# Shaping a minibinder for ribosomal protein bL9

Our target is bL9, a protein of the large ribosomal subunit, from Mycoplasmatota. The site combines a helical stretch with neighbouring strands and loops, and our 93-residue minibinder meets it mainly with its third and fourth helices.

Target sequence: MKVILTKDHKDLGKAKSIVEVSPGYAQNFLFKNKLAVPYTKENQRKLEQQLIKEIEDHKQKVLDSQKLKAELEKVELVYKLKVAHVETGETHHSITAKQIMKSLADHGFHLEKHTFEKVFLKTVGPHYVQAKLFGDVEARLEVVIKEDDGK

Starting binder: SEEDEKEIKKLIKKANLSPKMLELLKKQIEEFKKLGLDEKDIIFFVKFILERYLEAIESADDDEDEEFRDEAFESIMSRVLTFAIFAVERKNQ

Backbone model:
Amino acid sequence: MKVILTKDHKDLGKAKSIVEVSPGYAQNFLFKNKLAVPYTKENQRKLEQQLIKEIEDHKQKVLDSQKLKAELEKVELVYKLKVAHVETGETHHSITAKQIMKSLADHGFHLEKHTFEKVFLKTVGPHYVQAKLFGDVEARLEVVIKEDDGK
Amino acid sequence: SEEDEKEIKKLIKKANLSPKMLELLKKQIEEFKKLGLDEKDIIFFVKFILERYLEAIESADDDEDEEFRDEAFESIMSRVLTFAIFAVERKNQ
């Protein structure tokens, strides 16, 4: 008989999977211990509604991430830093992921902590930083370092 | 399509799937084909599996040991297979 597992089973499979078992094993062990439910139309519909909701929530996350990409790509972050080496444009201080996250929060963007990786900007001029959003969605953020001449 | 292949390749690289996970994913794709799903539905489910897996490992506060990753990946694939079975059964009614 077919059953829907409600909990992970070492030999049968993962929770919410459909497995074929003997009727005796189902009745005397699986149902008794609440490890599975019968593969009925009602139980199928209940599980399907849970899975539909999971897919719909996922689609909404993709859509929200695409909207966030569009908004982030309109932003230009500007930092004024003192130059350490005039010939190269190298600055005394660098711009890191932490500073970018703080600046974006000041602009009303609240991003996941893993959005930016390996960010280290230490030269005057324009830079483009990749923001890793939900799934395969990525935004290209413009970060400009300008010379701080103190005046 | 070429755009879908690009997106899947990005997801596979980002997820850093083990050789075992890649083999499991290939087997899952074959099961989707046996169920009669078209290419567009298969691509959708593959992307969904990968994105849900990424979400699971990125939101975890615990260690990143291989057993945790294997269980998360297998759990997601199992639920998606169950949904695919329901979707095919609805088409046959």
């Amino acid at each position: 008989m077919k059953v829907i597992l409600t909990k992970d089973h070492k030999d049968l499979g993962k929770a919410k999977s459909i497995v074929e078992v003997s009727p005796g094993y189902a009745q005397n062990f699986l149902f008794k211990n609440k490890l599975a439910v019968p593969y009925t139309k009602e139980n199928q519909r209940k599980l399907e509604q849970q899975l539909i909701k999971e897919i719909e929530d996922h689609k909404q996350k993709v859509l929200d991430s695409q909207k966030l990409k569009a908004e982030l790509e309109k932003v230009e972050l500007v930092y004024k830093l003192k130059v350490a080496h005039v010939e190269t444009g190298e600055t005394h201080h660098s711009i890191t992921a932490k500073q970018i996250m703080k600046s974006l929060a000041d602009h009303g963007f609240h991003l996941e902590k893993h959005t930016f990786e390996k960010v280290f900007l230490k030269t005057v001029g324009p830079h483009y930083v990749q923001a890793k959003l939900f799934g395969d969605v990525e935004a290209r953020l413009e970060v400009v370092i300008k010379e701080d001449d103190g005046k | 399509s070429e755009e879908d292949e690009k997106e899947i390749k990005k997801l596979i690289k980002k997820a850093n799937l083990s050789p075992k996970m890649l083999e499991l994913l290939k087997k899952q794709i074959e099961e989707f084909k046996k169920l009669g799903l078209d290419e567009k539905d298969i691509i959708f489910f593959v992307k969904f599996i990968l994105e849900r897996y990424l979400e699971a490992i990125e939101s975890a506060d615990d260690d990143e040991d291989e057993e945790f990753r294997d269980e998360a990946f297998e759990s997601i694939m199992s639920r998606v297979l169950t949904f695919a079975i329901f979707a095919v059964e609805r088409k046959n009614q």

Every structure and binding outcome here comes from computation, with nothing measured. Each variant makes its changes to the running best, which at first is the starting binder.

## 1. F44N and R79Y

Bearing F44N and R79Y, the binder is predicted to bind far less strongly. In the starting design, F44 on helix 3 rests against target I55 and K59, while R79 on helix 4 lies along target K16 and L51 and forms a salt bridge with E54. We give up a hydrophobic ring and a positive charge together, and either could matter. The variant has no reliable pose, and we keep neither change.

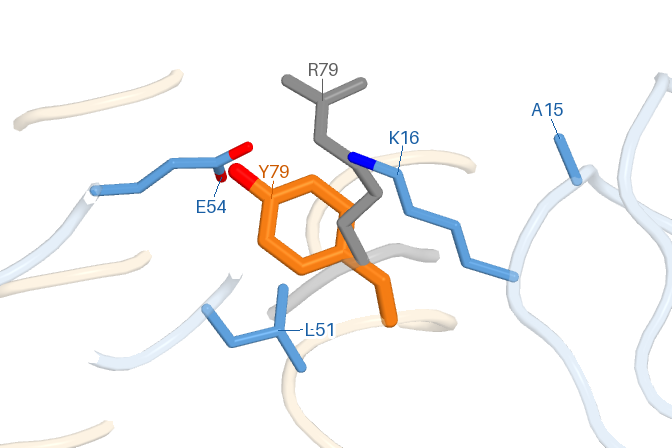
R79Y, with the old side chain in gray, the new one in orange, and target K16, L51 and E54 in blue. Throughout, dashed lines are the polar contacts of just the one model drawn; the text counts only contacts that most of the models share.

## 2. E51Q and F86L

Next come E51Q and F86L, giving a binder predicted to be about as tight as the running best. Binder E51, on helix 3, hydrogen bonds to target H58 but sits near the similarly charged D136. Glutamine removes that repulsion and still touches H58, though the hydrogen bond goes. On helix 4, leucine keeps most of F86's contacts but no longer reaches target L51. Gains and losses may cancel, and we stay with the starting design.

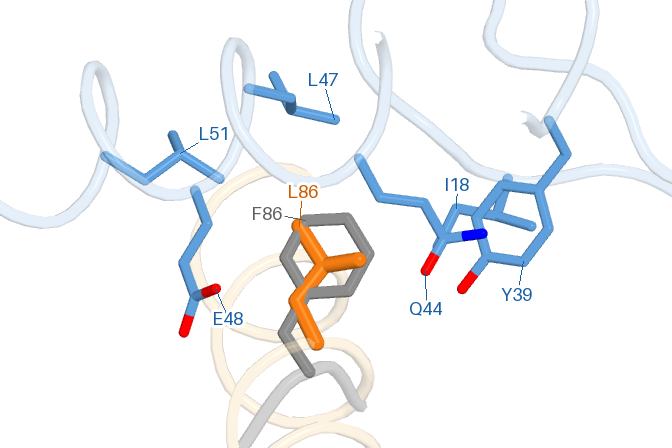
F86L beside target I18, Y39, Q44, L47, E48 and L51.

## 3. S59K and F86L

For S59K with F86L, predicted affinity improves on the running best. Binder S59, on helix 3, has no lasting target contact, and lysine only brings a like charge near target K61. Binder L86 sits against target Y39, Q44, L47 and E48, giving up I18 and L51. These contacts do not explain the gain. We carry both changes forward.

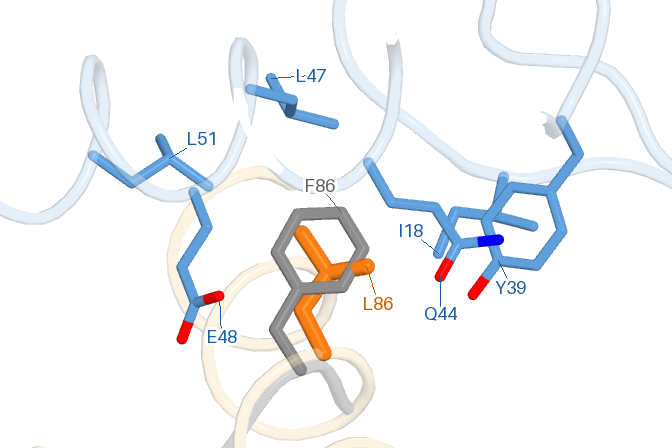
F86L among target Y39, Q44, L47 and E48, with I18 and L51 also drawn.

## 4. F83V and E89L

With F83V and E89L, the modelled association deteriorates sharply. Both positions are on helix 4. Binder F83 covers target E48, L51, I52 and I55, a largely hydrophobic patch that valine may be too short to fill. Binder E89 hydrogen bonds to target Y39, which a leucine side chain cannot do. No dependable pose emerges, and we drop the pair.

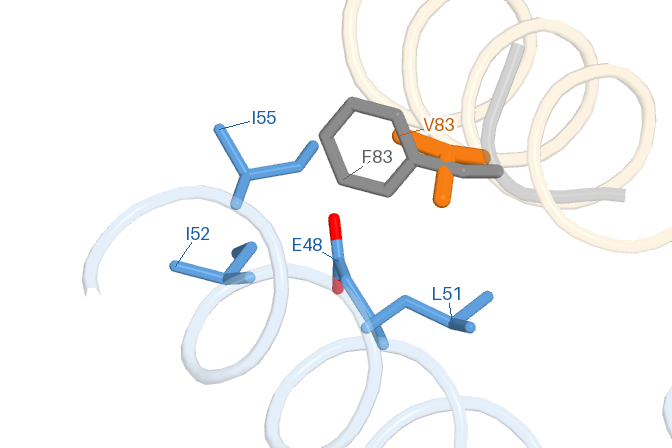
F83V facing target E48, L51, I52 and I55.

## 5. E51L and T82I

Carrying E51L and T82I, the binder is expected to bind much more weakly. Leucine cannot supply binder E51's hydrogen bond to target H58. Binder T82, on helix 4, hydrogen bonds to the backbone of target K16 while nestling against I18, L47 and L51. Threonine suits such a mixed spot, and isoleucine would add bulk while removing the hydroxyl. Without a trustworthy pose we cannot divide the blame, and both changes go.

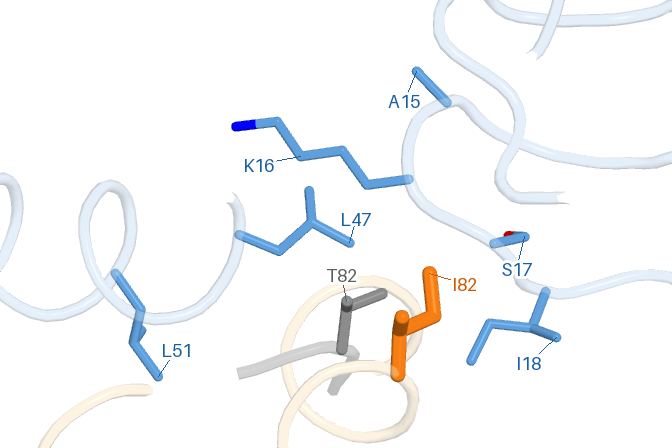
T82I near target K16, I18, L47 and L51.

## 6. K47Y and R90H

Now we evaluate K47Y and R90H, and the result is a far looser predicted binder than the running best. Binder position 47, on helix 3, makes no persistent target contact with either side chain. On helix 4, R90 forms a salt bridge with target E48, which the shorter, mostly neutral histidine only grazes. Binder K10 also loses its salt bridge with target E138. The lost charge pairs plausibly contribute, and we keep neither change.

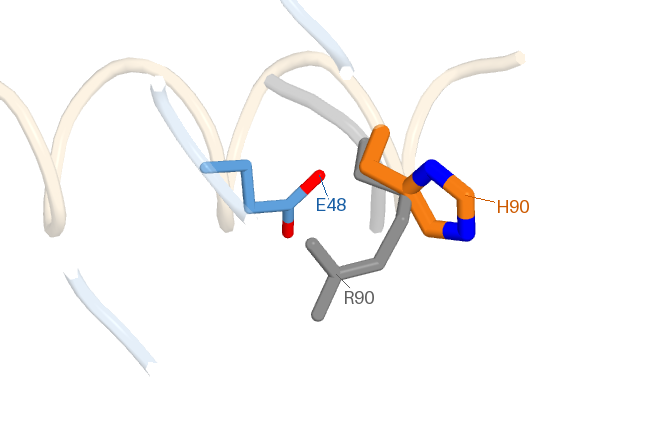
R90H opposite target E48.

## 7. F44L and E71Q

For F44L with E71Q, computed affinity stays about level with the running best. Leucine gives up binder F44's contacts with target I55 and K59. On helix 4, binder E71 hardly reaches target K14, whereas glutamine hydrogen bonds to it. Perhaps one offsets the other, or perhaps neither matters much. The running best stands.

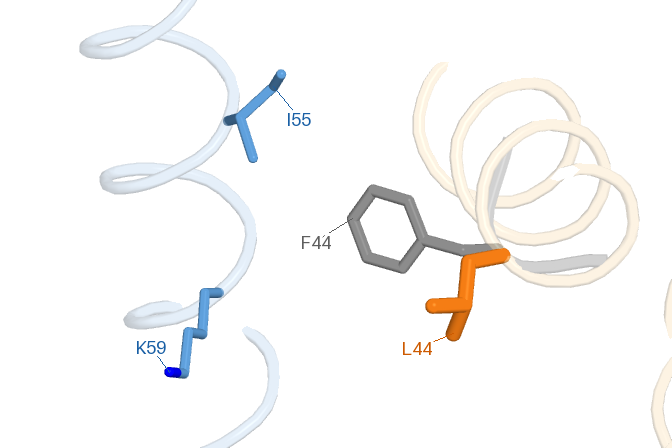
F44L beside target I55 and K59.

## 8. K59A and A87M

With K59A and A87M, the predicted association seems to hold. Alanine takes the binder's positive charge away from target K61 and makes no regular contact itself. At binder position 87, on helix 4, methionine merely brushes target E48, as alanine does. Neither position appears to carry much of this interface, and we adopt neither change.

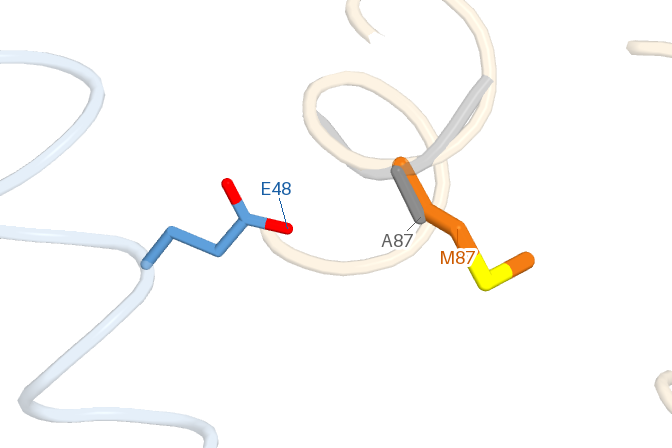
A87M near target E48.

## 9. R52E and E71N

Bearing R52E and E71N, the binder is predicted to bind more strongly. Binder R52, on helix 3, pairs with target E54 but sits near the positive K61. Reversing the charge trades that pairing for a salt bridge with K61 and a hydrogen bond to H58, while binder R79 now lies against target E54. Binder N71 adds a hydrogen bond to target K14. Better charge matching is a reasonable explanation, though we cannot separate the two changes. Both enter the running best.

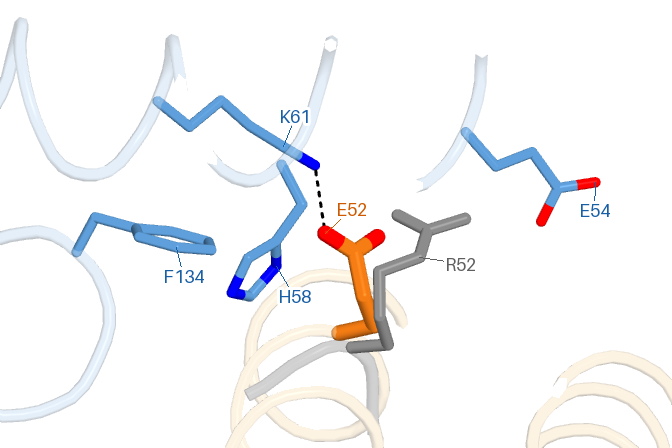
R52E among target E54, H58, K61 and F134.

## 10. E51A and L86Q

Here we evaluate E51A and L86Q, and the binder is modelled as much looser than the running best. Alanine is probably too small to replace binder E51 against target H58, F134 and G135, and its side chain cannot hydrogen bond. Glutamine puts a polar amide where binder L86 touches target I18, Y39 and L47, a surface likely to prefer hydrocarbon. The variant finds no convincing pose, and we discard both changes.

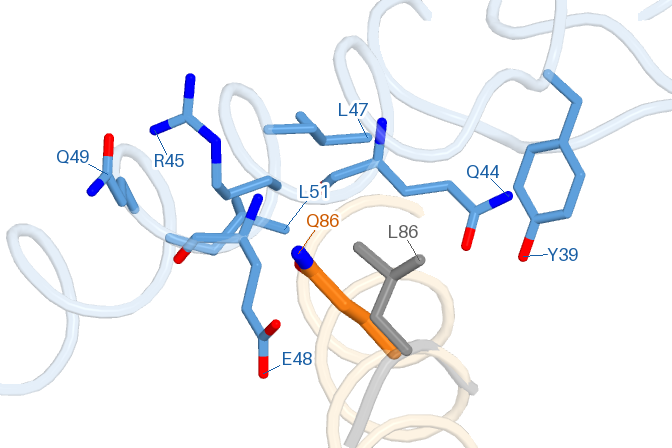
L86Q, laid onto the earlier design's pose, with target Y39, Q44, L47, E48 and L51.

## 11. D61G and F83L

For D61G with F83L, predicted affinity shows no real departure from the running best. Binder D61 lies in a loop without a stable target contact, and glycine only skims target H114. Leucine at binder position 83 loses target E48 and I52 but retains L51 and I55. This suggests that an aromatic ring is optional if the side chain still reaches those hydrophobic residues. We leave the running best alone.

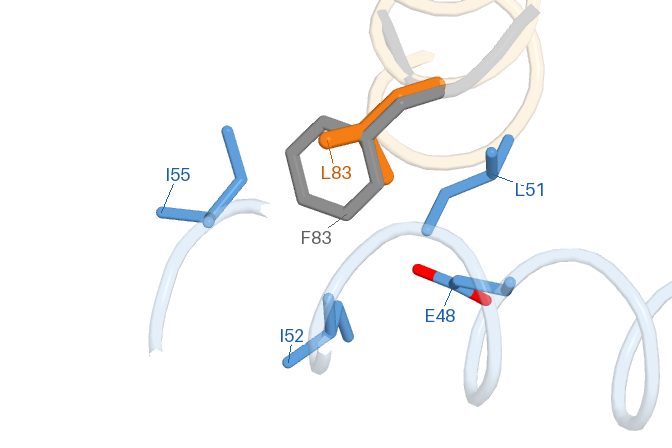
F83L facing target E48, L51, I52 and I55.

## 12. E51Q and E58R

With E51Q and E58R, the modelled association improves. Binder Q51 keeps the hydrogen bond to target H58 and replaces repulsion from D136 with another hydrogen bond. Further along helix 3, binder E58 scarcely touches target H114. Arginine reaches out to form a salt bridge with target E112 and hydrogen bonds to the backbone of K132 and L133, work well suited to its long, donor-rich side chain.

Binder L54 also settles against target G135 and D136, although binder E52 loses its salt bridge with target K61. Remember that E51Q brought no predicted gain in variant 2, but its partner and background differed, so we cannot credit arginine alone. We carry both changes forward.

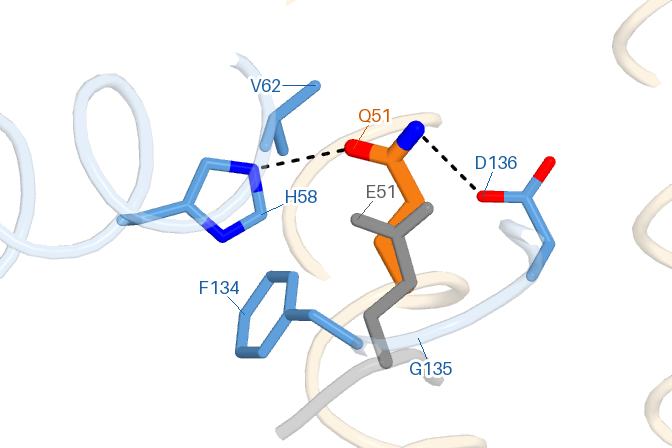
E51Q beside target H58, F134, G135 and D136.

## 13. F48L and E74D

Carrying F48L and E74D, the binder is expected to bind far less strongly. On helix 3, leucine still touches target I55 and H58, as F48 does, though with a smaller surface. On helix 4, shortening E74 to aspartate keeps contact with target K14 but breaks the salt bridge. Binder K59 also loses a salt bridge it makes with target E112 in the running best. Reduced reach may be the cost, though these contacts only partly explain so large a drop. Both changes are set aside.

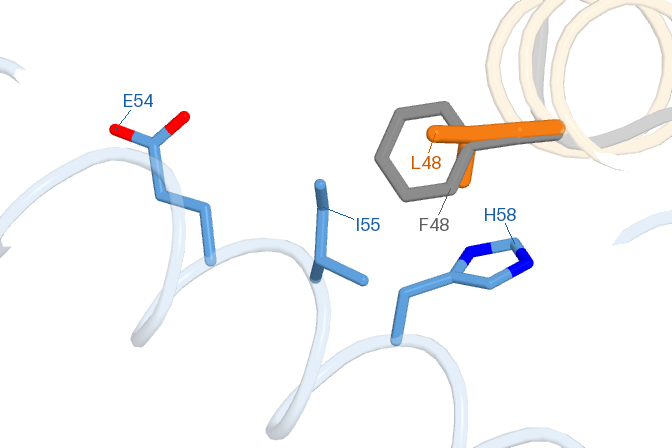
F48L against target E54, I55 and H58.

## 14. R58Y and R79L

We turn to R58Y and R79L, which give a looser predicted binder than the running best. Tyrosine still leans on target K132 but loses binder R58's salt bridge to E112 and its backbone hydrogen bonds. Leucine keeps binder R79's contact with target L51 but loses K16 and the salt bridge to E54. Both arginines face acidic partners, so removing their charge probably hurts. We retain the arginines.

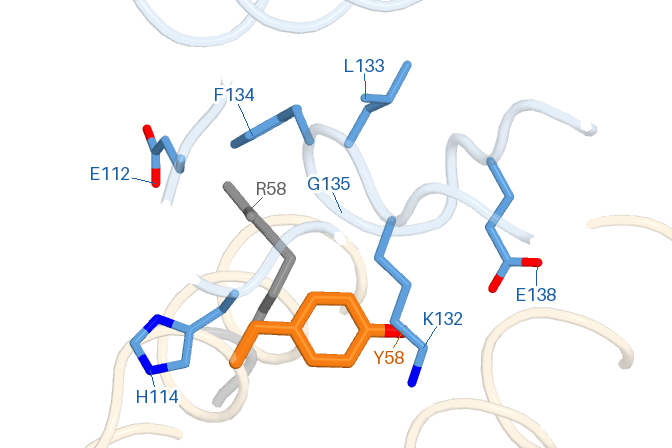
R58Y near target E112, K132 and L133.

## 15. F44M and R79K

For F44M with R79K, computed affinity declines from the running best. Methionine loses binder F44's contact with target I55 and only just reaches K59. Lysine preserves binder R79's contacts, including the salt bridge to target E54. Elsewhere, binder T82 loses target L51, and binder K59 loses its pairing with target E112. Since variant 7 gives up F44's contacts without a predicted penalty, the cause remains unclear. We keep neither change.

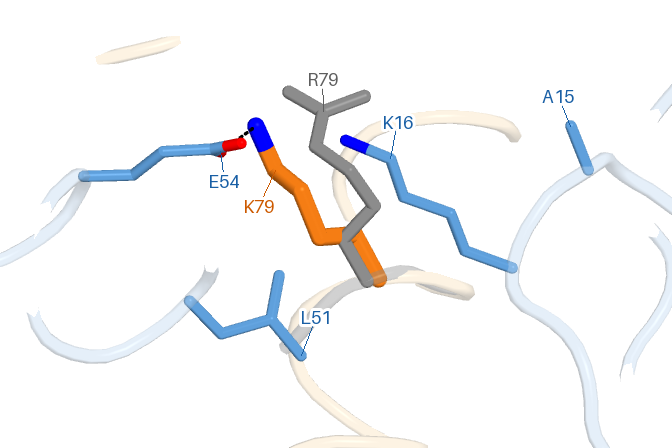
R79K beside target K16, L51 and E54.

## The resulting design

The best design overall is variant 12, which carries E51Q, R52E, E58R, S59K, E71N and F86L. It has a confidently modelled interface and is predicted to bind far more strongly than the starting binder.

Final sequence: SEEDEKEIKKLIKKANLSPKMLELLKKQIEEFKKLGLDEKDIIFFVKFILQEYLEAIRKADDDEDEEFRDNAFESIMSRVLTFAILAVERKNQ

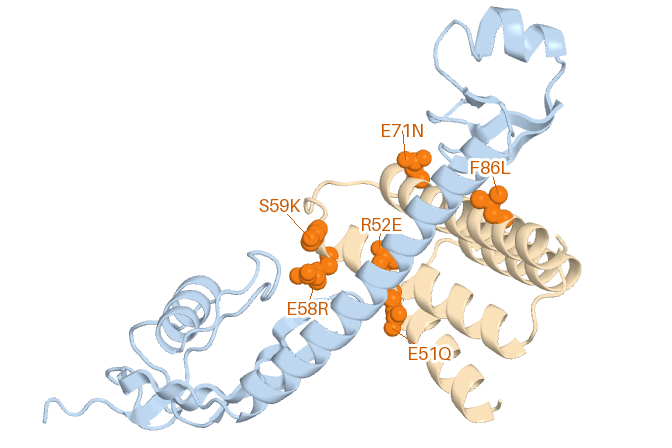
The whole final complex, with the target in pale blue, the binder in pale orange, and side chains that differ from the start as orange spheres.

## What this target wants

Because changes come in pairs, our lessons about single positions are inferences. The predictions favor hydrophobic cover along the target's helical stretch: binder F48 against target I55 and H58, phenylalanine or leucine at binder position 83 against target L51 and I55, and leucine or phenylalanine at 86 against target Y39 and L47. Binder F44 also lies on target I55, though leucine is tolerated there in one pairing.

Around that surface, they favor matched polar side chains. On helix 3, binder Q51 bonds to target H58 and D136, binder E52 to target H58, and binder R58 to target E112 and the nearby backbone. On helix 4, binder N71 and E74 meet target K14, binder T82 meets the backbone of target K16, and binder E89 meets target Y39. Binder R79 and R90 supply positive charge for target E54 and E48.

The predictions count against variants that remove those arginines, shorten binder F48 and E74 together, or put valine at 83, glutamine at 86, isoleucine at 82, or leucine or alanine at 51. They favor a binder that covers the hydrophobic patch and has the reach to meet the charges around it.